# Reshaping a nanobody's interface with an adenine methyltransferase

Target, adenine methyltransferase: MAMPQREAQATDTWLTPRKILDPLGKFDLYPASPIENRDWVGAKETYTELEDGLAQHWEGRVWLNPPYGRGIDRWMRKMSEHAKNGGAGIAFIFARTDTRYWHKHIFPVAKGALFLAGRTKFFDSNGVEGKHSAPAPSVLIAYTYSDLDILESSGLNGKVVRF

Starting nanobody, numbered sequentially along its chain: QVQLVESGGGSVQAGGSLRLSCAASGVTSTLAIMGWFRQAPGKQREFVAAINVKNGNTYYADSVKGRFTITRDNAKNTMYLQMDSLKPEDTAVYYCNAHPLASVRSGYNYWGQGTQVTVSS

Backbone model:
């Protein structure tokens, strides 16, 4: 079994490697932060499960690395609503492009994506690098053309696809 | 704008109990989350427990679930950590932490100075 939940932590929340985050610039909001390490992304504002990021107003440039498992469609719907209201940002999820939430909330709204080459080694909620790579390919989804330009110039290894 | 002062640390035998307090003063109406972190010698600081001060929802690290209880007295602006069934691995400096509401200046965390907890075998 290669599911990250079994190997990494007691929660379904993972931290993004700094080598992926650092070239993407500053974010205004990190709405799905683990409680254990809310400063990881360095965003101006953070929400944890105690604040309930889905219940909050989102604005500005959002970094979305949602919890794995049931409910990811609600996170992607909220990101889609944010983008439709003029918001910016990047989502970082597995490339499960056959799912309904990809076809309902991502493809119609996002401007493009960077499909990472290789498998990501995520960090647990305490900031410790996992021993094993992610069980599925990862993708960075841009919701504005400015965010897509940032992905193209990031130096991250993968393929950018415009939607 | 917010000051946090911990108290209640000390030495206790394994299996014993301690109650930590964190008194908040200043503009405390701006706080959303209060909690505890701890740091043992040679280790990284780790999360222990947190409480949403508006709705009372709590969250605990797996290592302390069932043994520690976080509560808050809104009238006194004081948060408590009841630590029961203490183990030697609970030995650490415990830090109080607070984070403000989203409507306040974002990104700022308040930290106390820490209180030592020592659990002997």
């Amino acid at each position: 079994m290669a599911m990250p939940q079994r190997e990494a932590q007691a929660t379904d929340t993972w931290l993004t490697p700094r080598k992926i985050l650092d070239p993407l610039g500053k974010f205004d909001l990190y709405p799905a932060s683990p409680i254990e390490n809310r400063d990881w992304v360095g965003a101006k504002e953070t929400y944890t499960e105690l604040e309930d990021g889905l219940a909050q107003h989102w604005e500005g440039r959002v970094w979305l690395n949602p919890p794995y498992g049931r409910g990811i469609d609600r996170w992607m719907r909220k990101m889609s609503e944010h983008a439709k209201n003029g918001g910016a940002g990047i989502a970082f999820i597995f490339a499960r492009t056959d799912t309904r939430y990809w076809h309902k909330h991502i493809f119609p709204v996002a401007k493009g994506a960077l499909f990472l080459a290789g498998r990501t080694k995520f960090f647990d909620s305490n900031g410790v690098e996992g021993k094993h790579s992610a069980p599925a390919p990862s993708v960075l989804i841009a919701y504005t053309y400015s965010d897509l330009d940032i992905l193209e110039s990031s130096g991250l290894n993968g393929k950018v696809v415009r939607f | 704008q917010v000051q946090l002062v911990e108290s209640g640390g000390g030495s206790v035998q394994a299996g014993g109990s301690l109650r930590l307090s964190c008194a908040a003063s200043g503009v405390t109406s701006t706080l959303a989350i209060m909690g505890w972190f701890r740091q043992a010698p040679g280790k990284q600081r780790e999360f222990v427990a947190a409480i949403n001060v508006k709705n009372g929802n709590t969250y605990y690290a797996d290592s302390v679930k069932g043994r520690f209880t976080i509560t808050r007295d809104n009238a006194k602006n004081t948060m408590y950590l009841q630590m029961d069934s203490l183990k030697p691995e609970d030995t650490a400096v415990y830090y109080c932490n607070a984070h403000p509401l989203a409507s306040v200046r974002s990104g700022y965390n308040y930290w106390g100075q820490g209180t030592q907890v020592t659990v002997s075998s």

All structures and outcomes here were computed rather than measured, and real binding may differ.

## CDR2 and the neighboring loops

With isoleucine in place of the binder's Thr58, the first variant's predicted grip was looser than the starting design's. This CDR2 threonine had only grazed the target's Leu50, and the variant could not be placed reliably. So faint a contact did not explain the decline, and the starting design remained the running best.

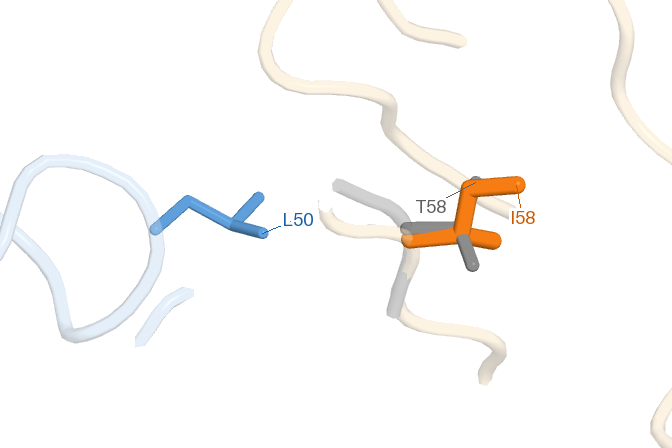
Isoleucine (orange) in place of Thr58 (gray), with the target's Leu50 (blue). These views use one predicted model apiece and draw its polar contacts as dashes; the discussion ignores those that don't recur across predictions.

The next variant had valine in place of Ile33, glutamine in place of His99 and glycine in place of Ser106. In silico, its affinity fell far below the running best's. Ile33 had rested against the target's Leu50 and Glu51, His99 had hydrogen-bonded to Arg38, and Ser106 to the backbone of Lys44. No dependable complex emerged, and no single change could be blamed.

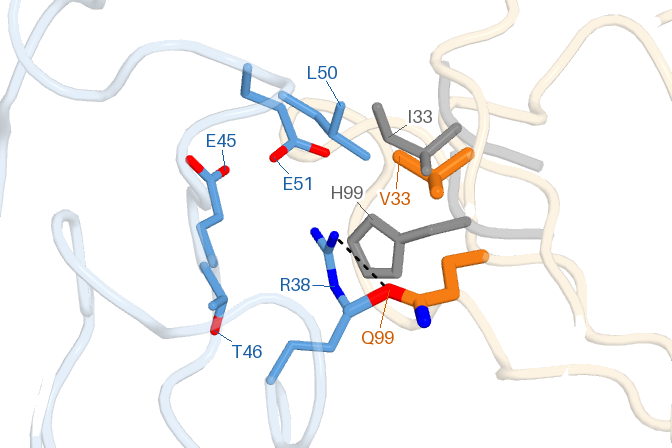
Glutamine at 99 and valine at 33, with the target's Arg38, Leu50 and Glu51.

With phenylalanine in place of Ile33, histidine in place of Tyr59 and glutamate in place of Gly107, the modelled association deteriorated sharply. Tyr59 had lain against the target's Ile35 and Leu50 and hydrogen-bonded to Glu36, while Gly107 had bonded to Lys44, backbone to backbone. The new arrangement was uncertain, and the changes' effects were inseparable.

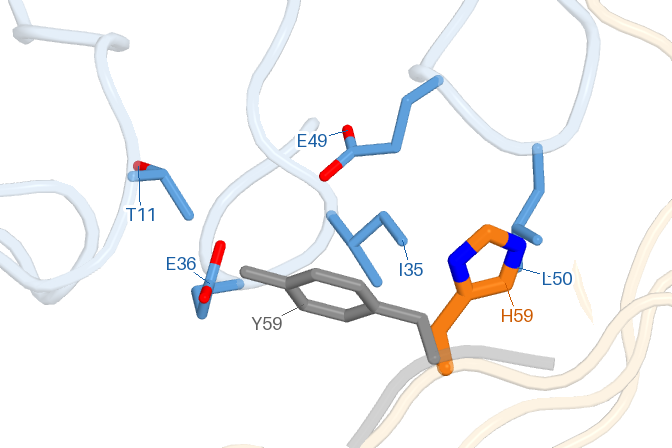
Histidine at 59, overlaid on the earlier pose, with the target's Ile35, Glu36 and Leu50.

The takeaway for alanine in place of Ile33 was much weaker predicted binding. No convincing fit emerged, perhaps because a methyl group could not fill the space this CDR1 residue had occupied against the target's Leu50 and Glu51.

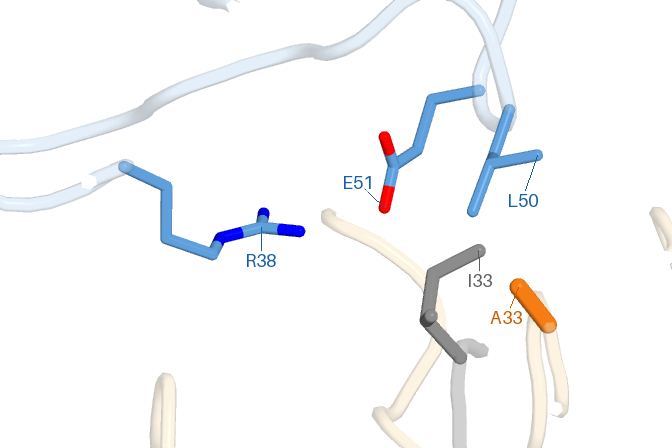
Alanine at 33, with the target's Leu50 and Glu51.

## CDR3 and CDR1

With tryptophan installed in place of Ser106, the binder was predicted to be far inferior. The small CDR3 serine had nestled against the target's Lys44 and Glu45, bonding to the Lys44 backbone. The variant found no clear position, and its bulky indole may have crowded that close approach.

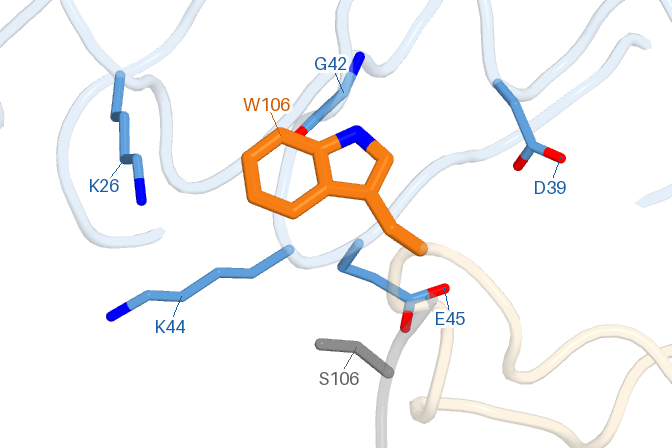
Tryptophan at 106, overlaid on the earlier pose, with the target's Lys44 and Glu45.

The computed affinity conferred by leucine in place of Ile33 trailed the running best's by a wide margin. Leucine matches isoleucine in size but branches farther from the backbone. Its failure to settle against the target's Leu50 and Glu51 suggested that shape mattered beyond hydrophobicity.

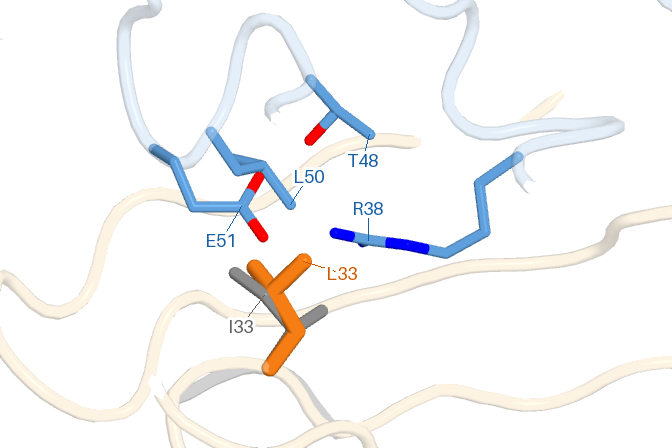
Leucine at 33, overlaid on the earlier pose, with the target's Leu50 and Glu51.

With leucine in place of Asn109, the predicted grip was much looser. This CDR3 asparagine had hydrogen-bonded to the target's Asp39. The variant's placement was unreliable, possibly because a nonpolar side chain suited that charged neighborhood poorly.

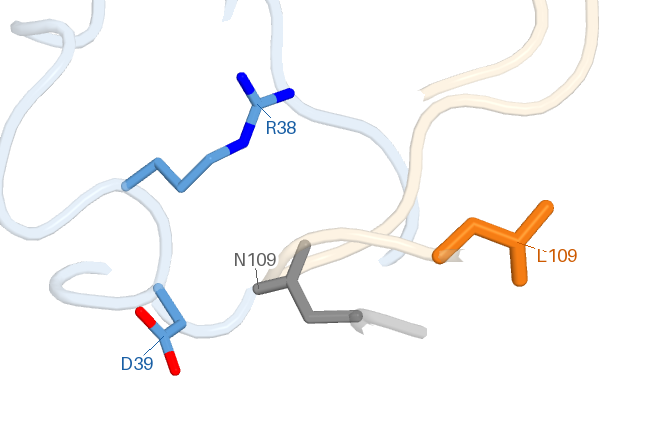
Leucine at 109, with the target's Arg38 and Asp39.

## CDR2 beside the target's Leu50

In silico, aspartate in place of Asn52 lowered affinity steeply. The binder's asparagine had hydrogen-bonded to the backbone of the target's Leu50, and the variant yielded no trustworthy complex. Aspartate lacks the amide's hydrogen-bond donor and may also have repelled the target's Glu51.

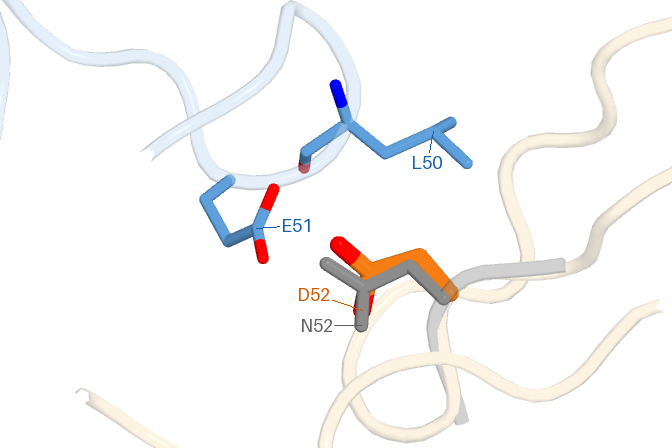
Aspartate at 52, overlaid on the earlier pose, with the target's Leu50 and Glu51.

With tryptophan in place of Tyr59, the modelled association deteriorated greatly. Tyrosine's contacts with the target's Ile35, Glu36 and Leu50 gave way to an uncertain fit, perhaps because the double ring was too broad.

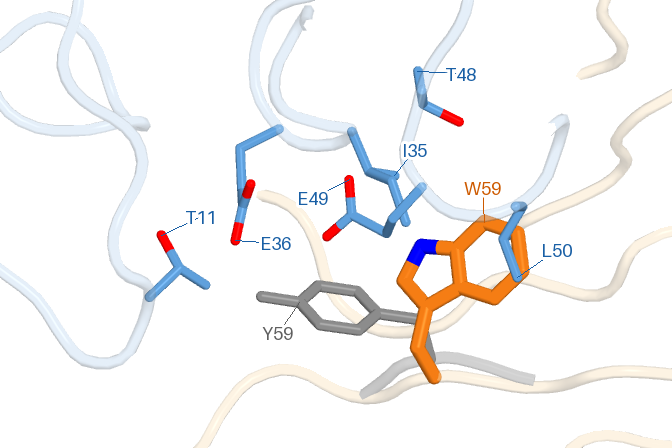
Tryptophan at 59, overlaid on the earlier pose, with the target's Ile35, Glu36 and Leu50.

For phenylalanine in place of Tyr59, the takeaway was weaker predicted binding, though the drop was smaller than with tryptophan. Its position too was unresolved. Without the hydroxyl that had bonded to the target's Glu36, a rigid ring may have been a poor match here.

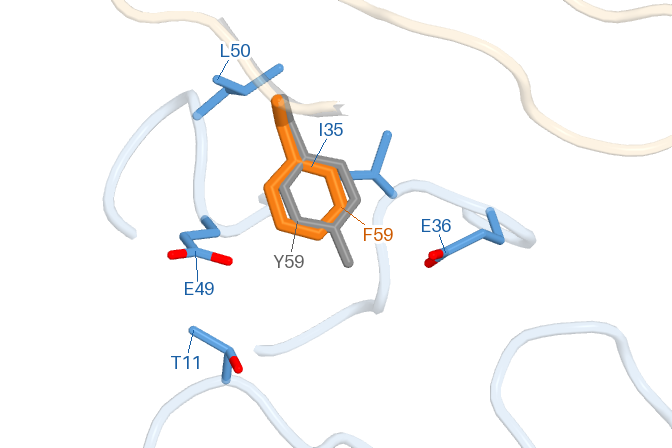
Phenylalanine at 59, with the target's Ile35, Glu36 and Leu50.

## CDR3 and the other loops

With arginine installed in place of Gly107, the binder was predicted to be about equivalent. The backbone bond to the target's Lys44 disappeared, while the arginine leaned on Glu45 and formed a salt bridge with it. It also approached the target's like-charged Arg38, so gains and costs may have cancelled. The change was not kept.

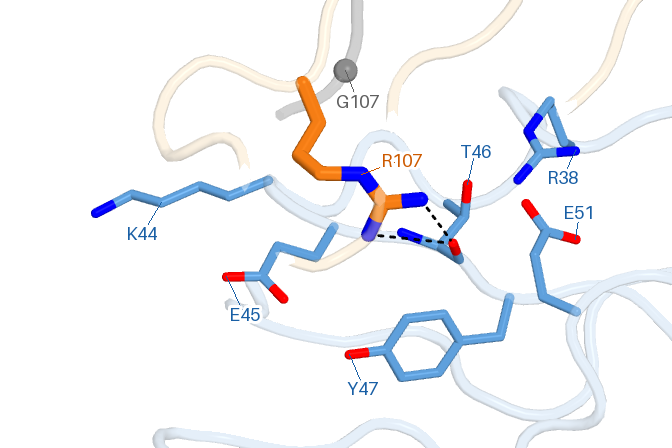
Arginine at 107, with the target's Arg38, Lys44 and Glu45.

The computed affinity conferred by tyrosine in place of Asn52, glutamine in place of His99 and tryptophan in place of Gly107 lagged far behind the running best's. The original residues had all made hydrogen bonds, to the target's Leu50, Arg38 and Lys44 respectively. No credible complex emerged, and any of the changes could have been responsible.

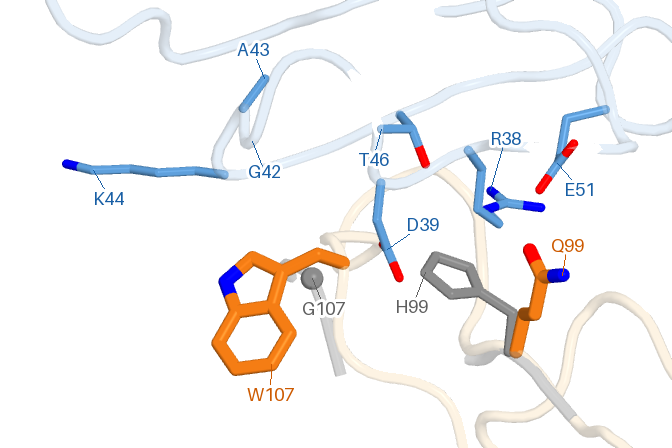
Tryptophan at 107 and glutamine at 99, overlaid on the earlier pose, with the target's Arg38 and Lys44.

With tyrosine in place of Ile33, the predicted grip was far looser. No reliable fit against the target's Leu50 and Glu51 appeared. Smaller, rebranched and larger side chains had now all fared badly, suggesting a site matched to isoleucine's shape.

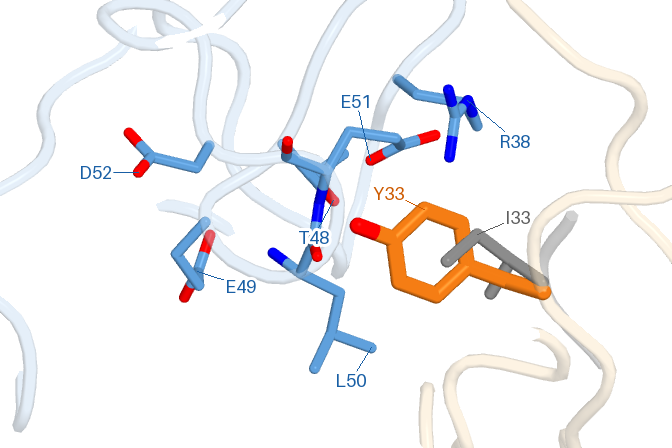
Tyrosine at 33, overlaid on the earlier pose, with the target's Leu50 and Glu51.

## The CDR2 strand and CDR3

In silico, aspartate in place of Asn57 improved affinity, and this variant became the running best. Both the old and new CDR2 residues merely brushed the target's Leu50, so the contacts did not explain the gain.

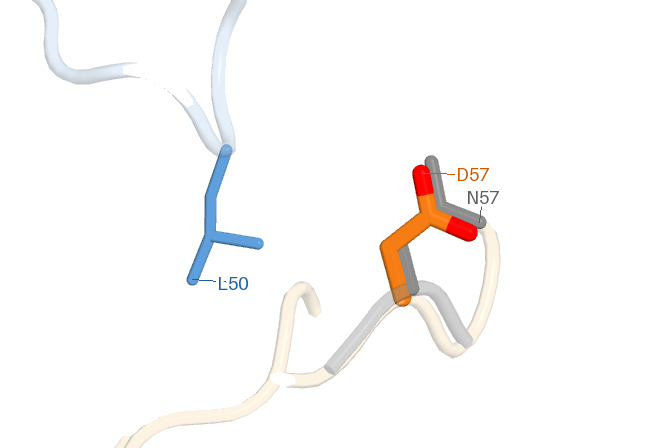
Aspartate at 57, with the target's Leu50.

With aspartate in place of Gly107, the modelled association deteriorated severely. In the new running best, the glycine had only skimmed the target's Lys44, yet the variant could not be positioned with confidence. Since arginine had been tolerated, repulsion from the target's Glu45 was a likelier cause than size.

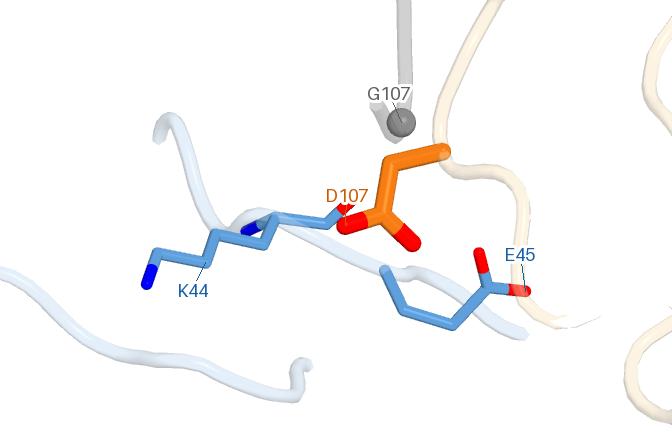
Aspartate at 107, with the target's Lys44 and Glu45.

The takeaway for leucine in place of Tyr59 was stronger predicted binding, and the change joined Asp57 in the running best. Leucine gave up the target's Glu36, hydrogen bond included, but kept Ile35 and Leu50 and gained Glu49. That bond was apparently dispensable when a compact aliphatic side chain fitted the hydrophobic patch.

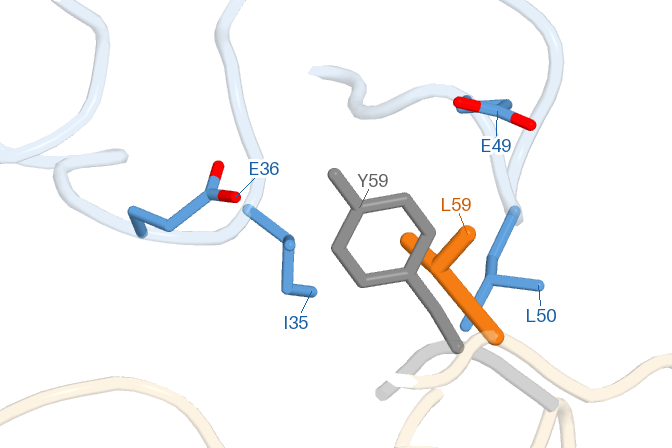
Leucine at 59, with the target's Ile35, Glu36, Glu49 and Leu50.

With isoleucine installed in place of Thr58, phenylalanine in place of Ser103 and serine in place of Asn109, the binder was predicted to be far superior, and all three changes were kept. Ser103 had made no lasting contact, whereas Phe103 lay against the target's Leu29, Glu45, His57 and Glu59 and bonded to Glu45 through its backbone. The binder's Ala102 also gained contact with Glu45.

Thr58 had grazed the target's Leu50, but Ile58 met Gln5 and formed backbone-to-backbone hydrogen bonds with Arg6 and Ala8. Asn109 had by now only brushed the target's Arg38 and Asp39, and Ser109 just skimmed Arg38. The interface had broadened, though no change could be credited individually. Ile58 alone had hurt the starting design, so its value may have depended on context.

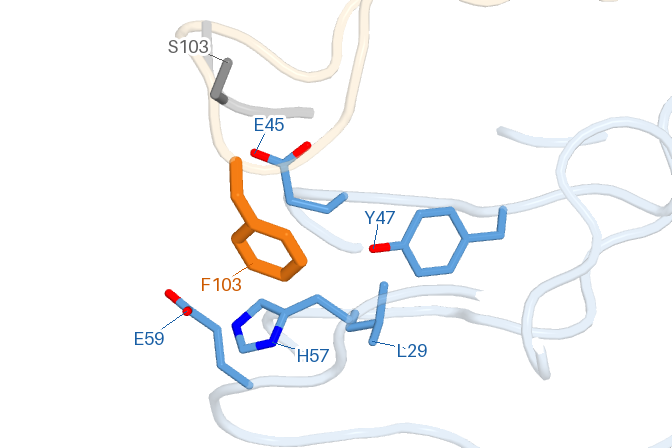
Phenylalanine at 103, with the target's Leu29, Glu45, His57 and Glu59.

## What the predictions favor

That variant was the overall best, with a confidently modelled interface and far better predicted binding than the start. It carried Asp57, Ile58, Leu59, Phe103 and Ser109.

Final nanobody: QVQLVESGGGSVQAGGSLRLSCAASGVTSTLAIMGWFRQAPGKQREFVAAINVKNGDILYADSVKGRFTITRDNAKNTMYLQMDSLKPEDTAVYYCNAHPLAFVRSGYSYWGQGTQVTVSS

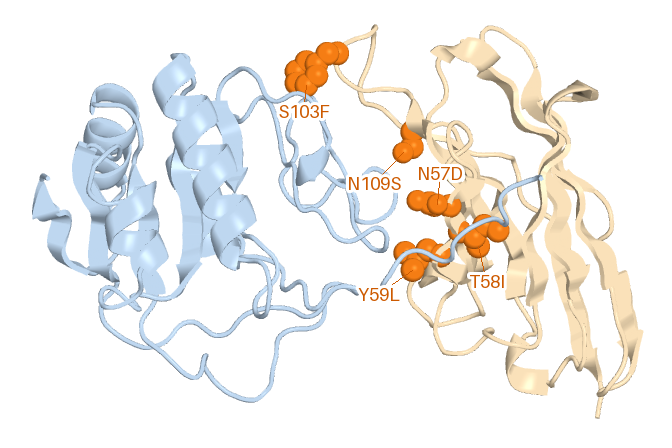
The final complex, with the target pale blue, the binder pale orange and the changed side chains as orange spheres.

The predictions favored a conserved core: the binder's Ile33 against the target's Leu50 and Glu51, and the Asn52 amide bonded to the Leu50 backbone. His99, never changed alone, bonded to the target's Arg38 and Thr46. Framework residues also took part, with Phe37 and Phe47 against the target's Glu36 and Lys65 salt-bridged to Glu7.

Around that core, they favored an acid at binder position 57, which in the final complex paired with the target's Arg6, and a compact aliphatic residue at 59 against Ile35 and Glu49. As a package, they favored Ile58 along the target's N-terminal segment, an aromatic ring at 103 by Leu29 and His57, and a small polar residue at 109.

They disfavored every replacement tried for the binder's Ile33, aspartate at 52 or 107, phenylalanine or tryptophan at 59, tryptophan at 106 and leucine at 109.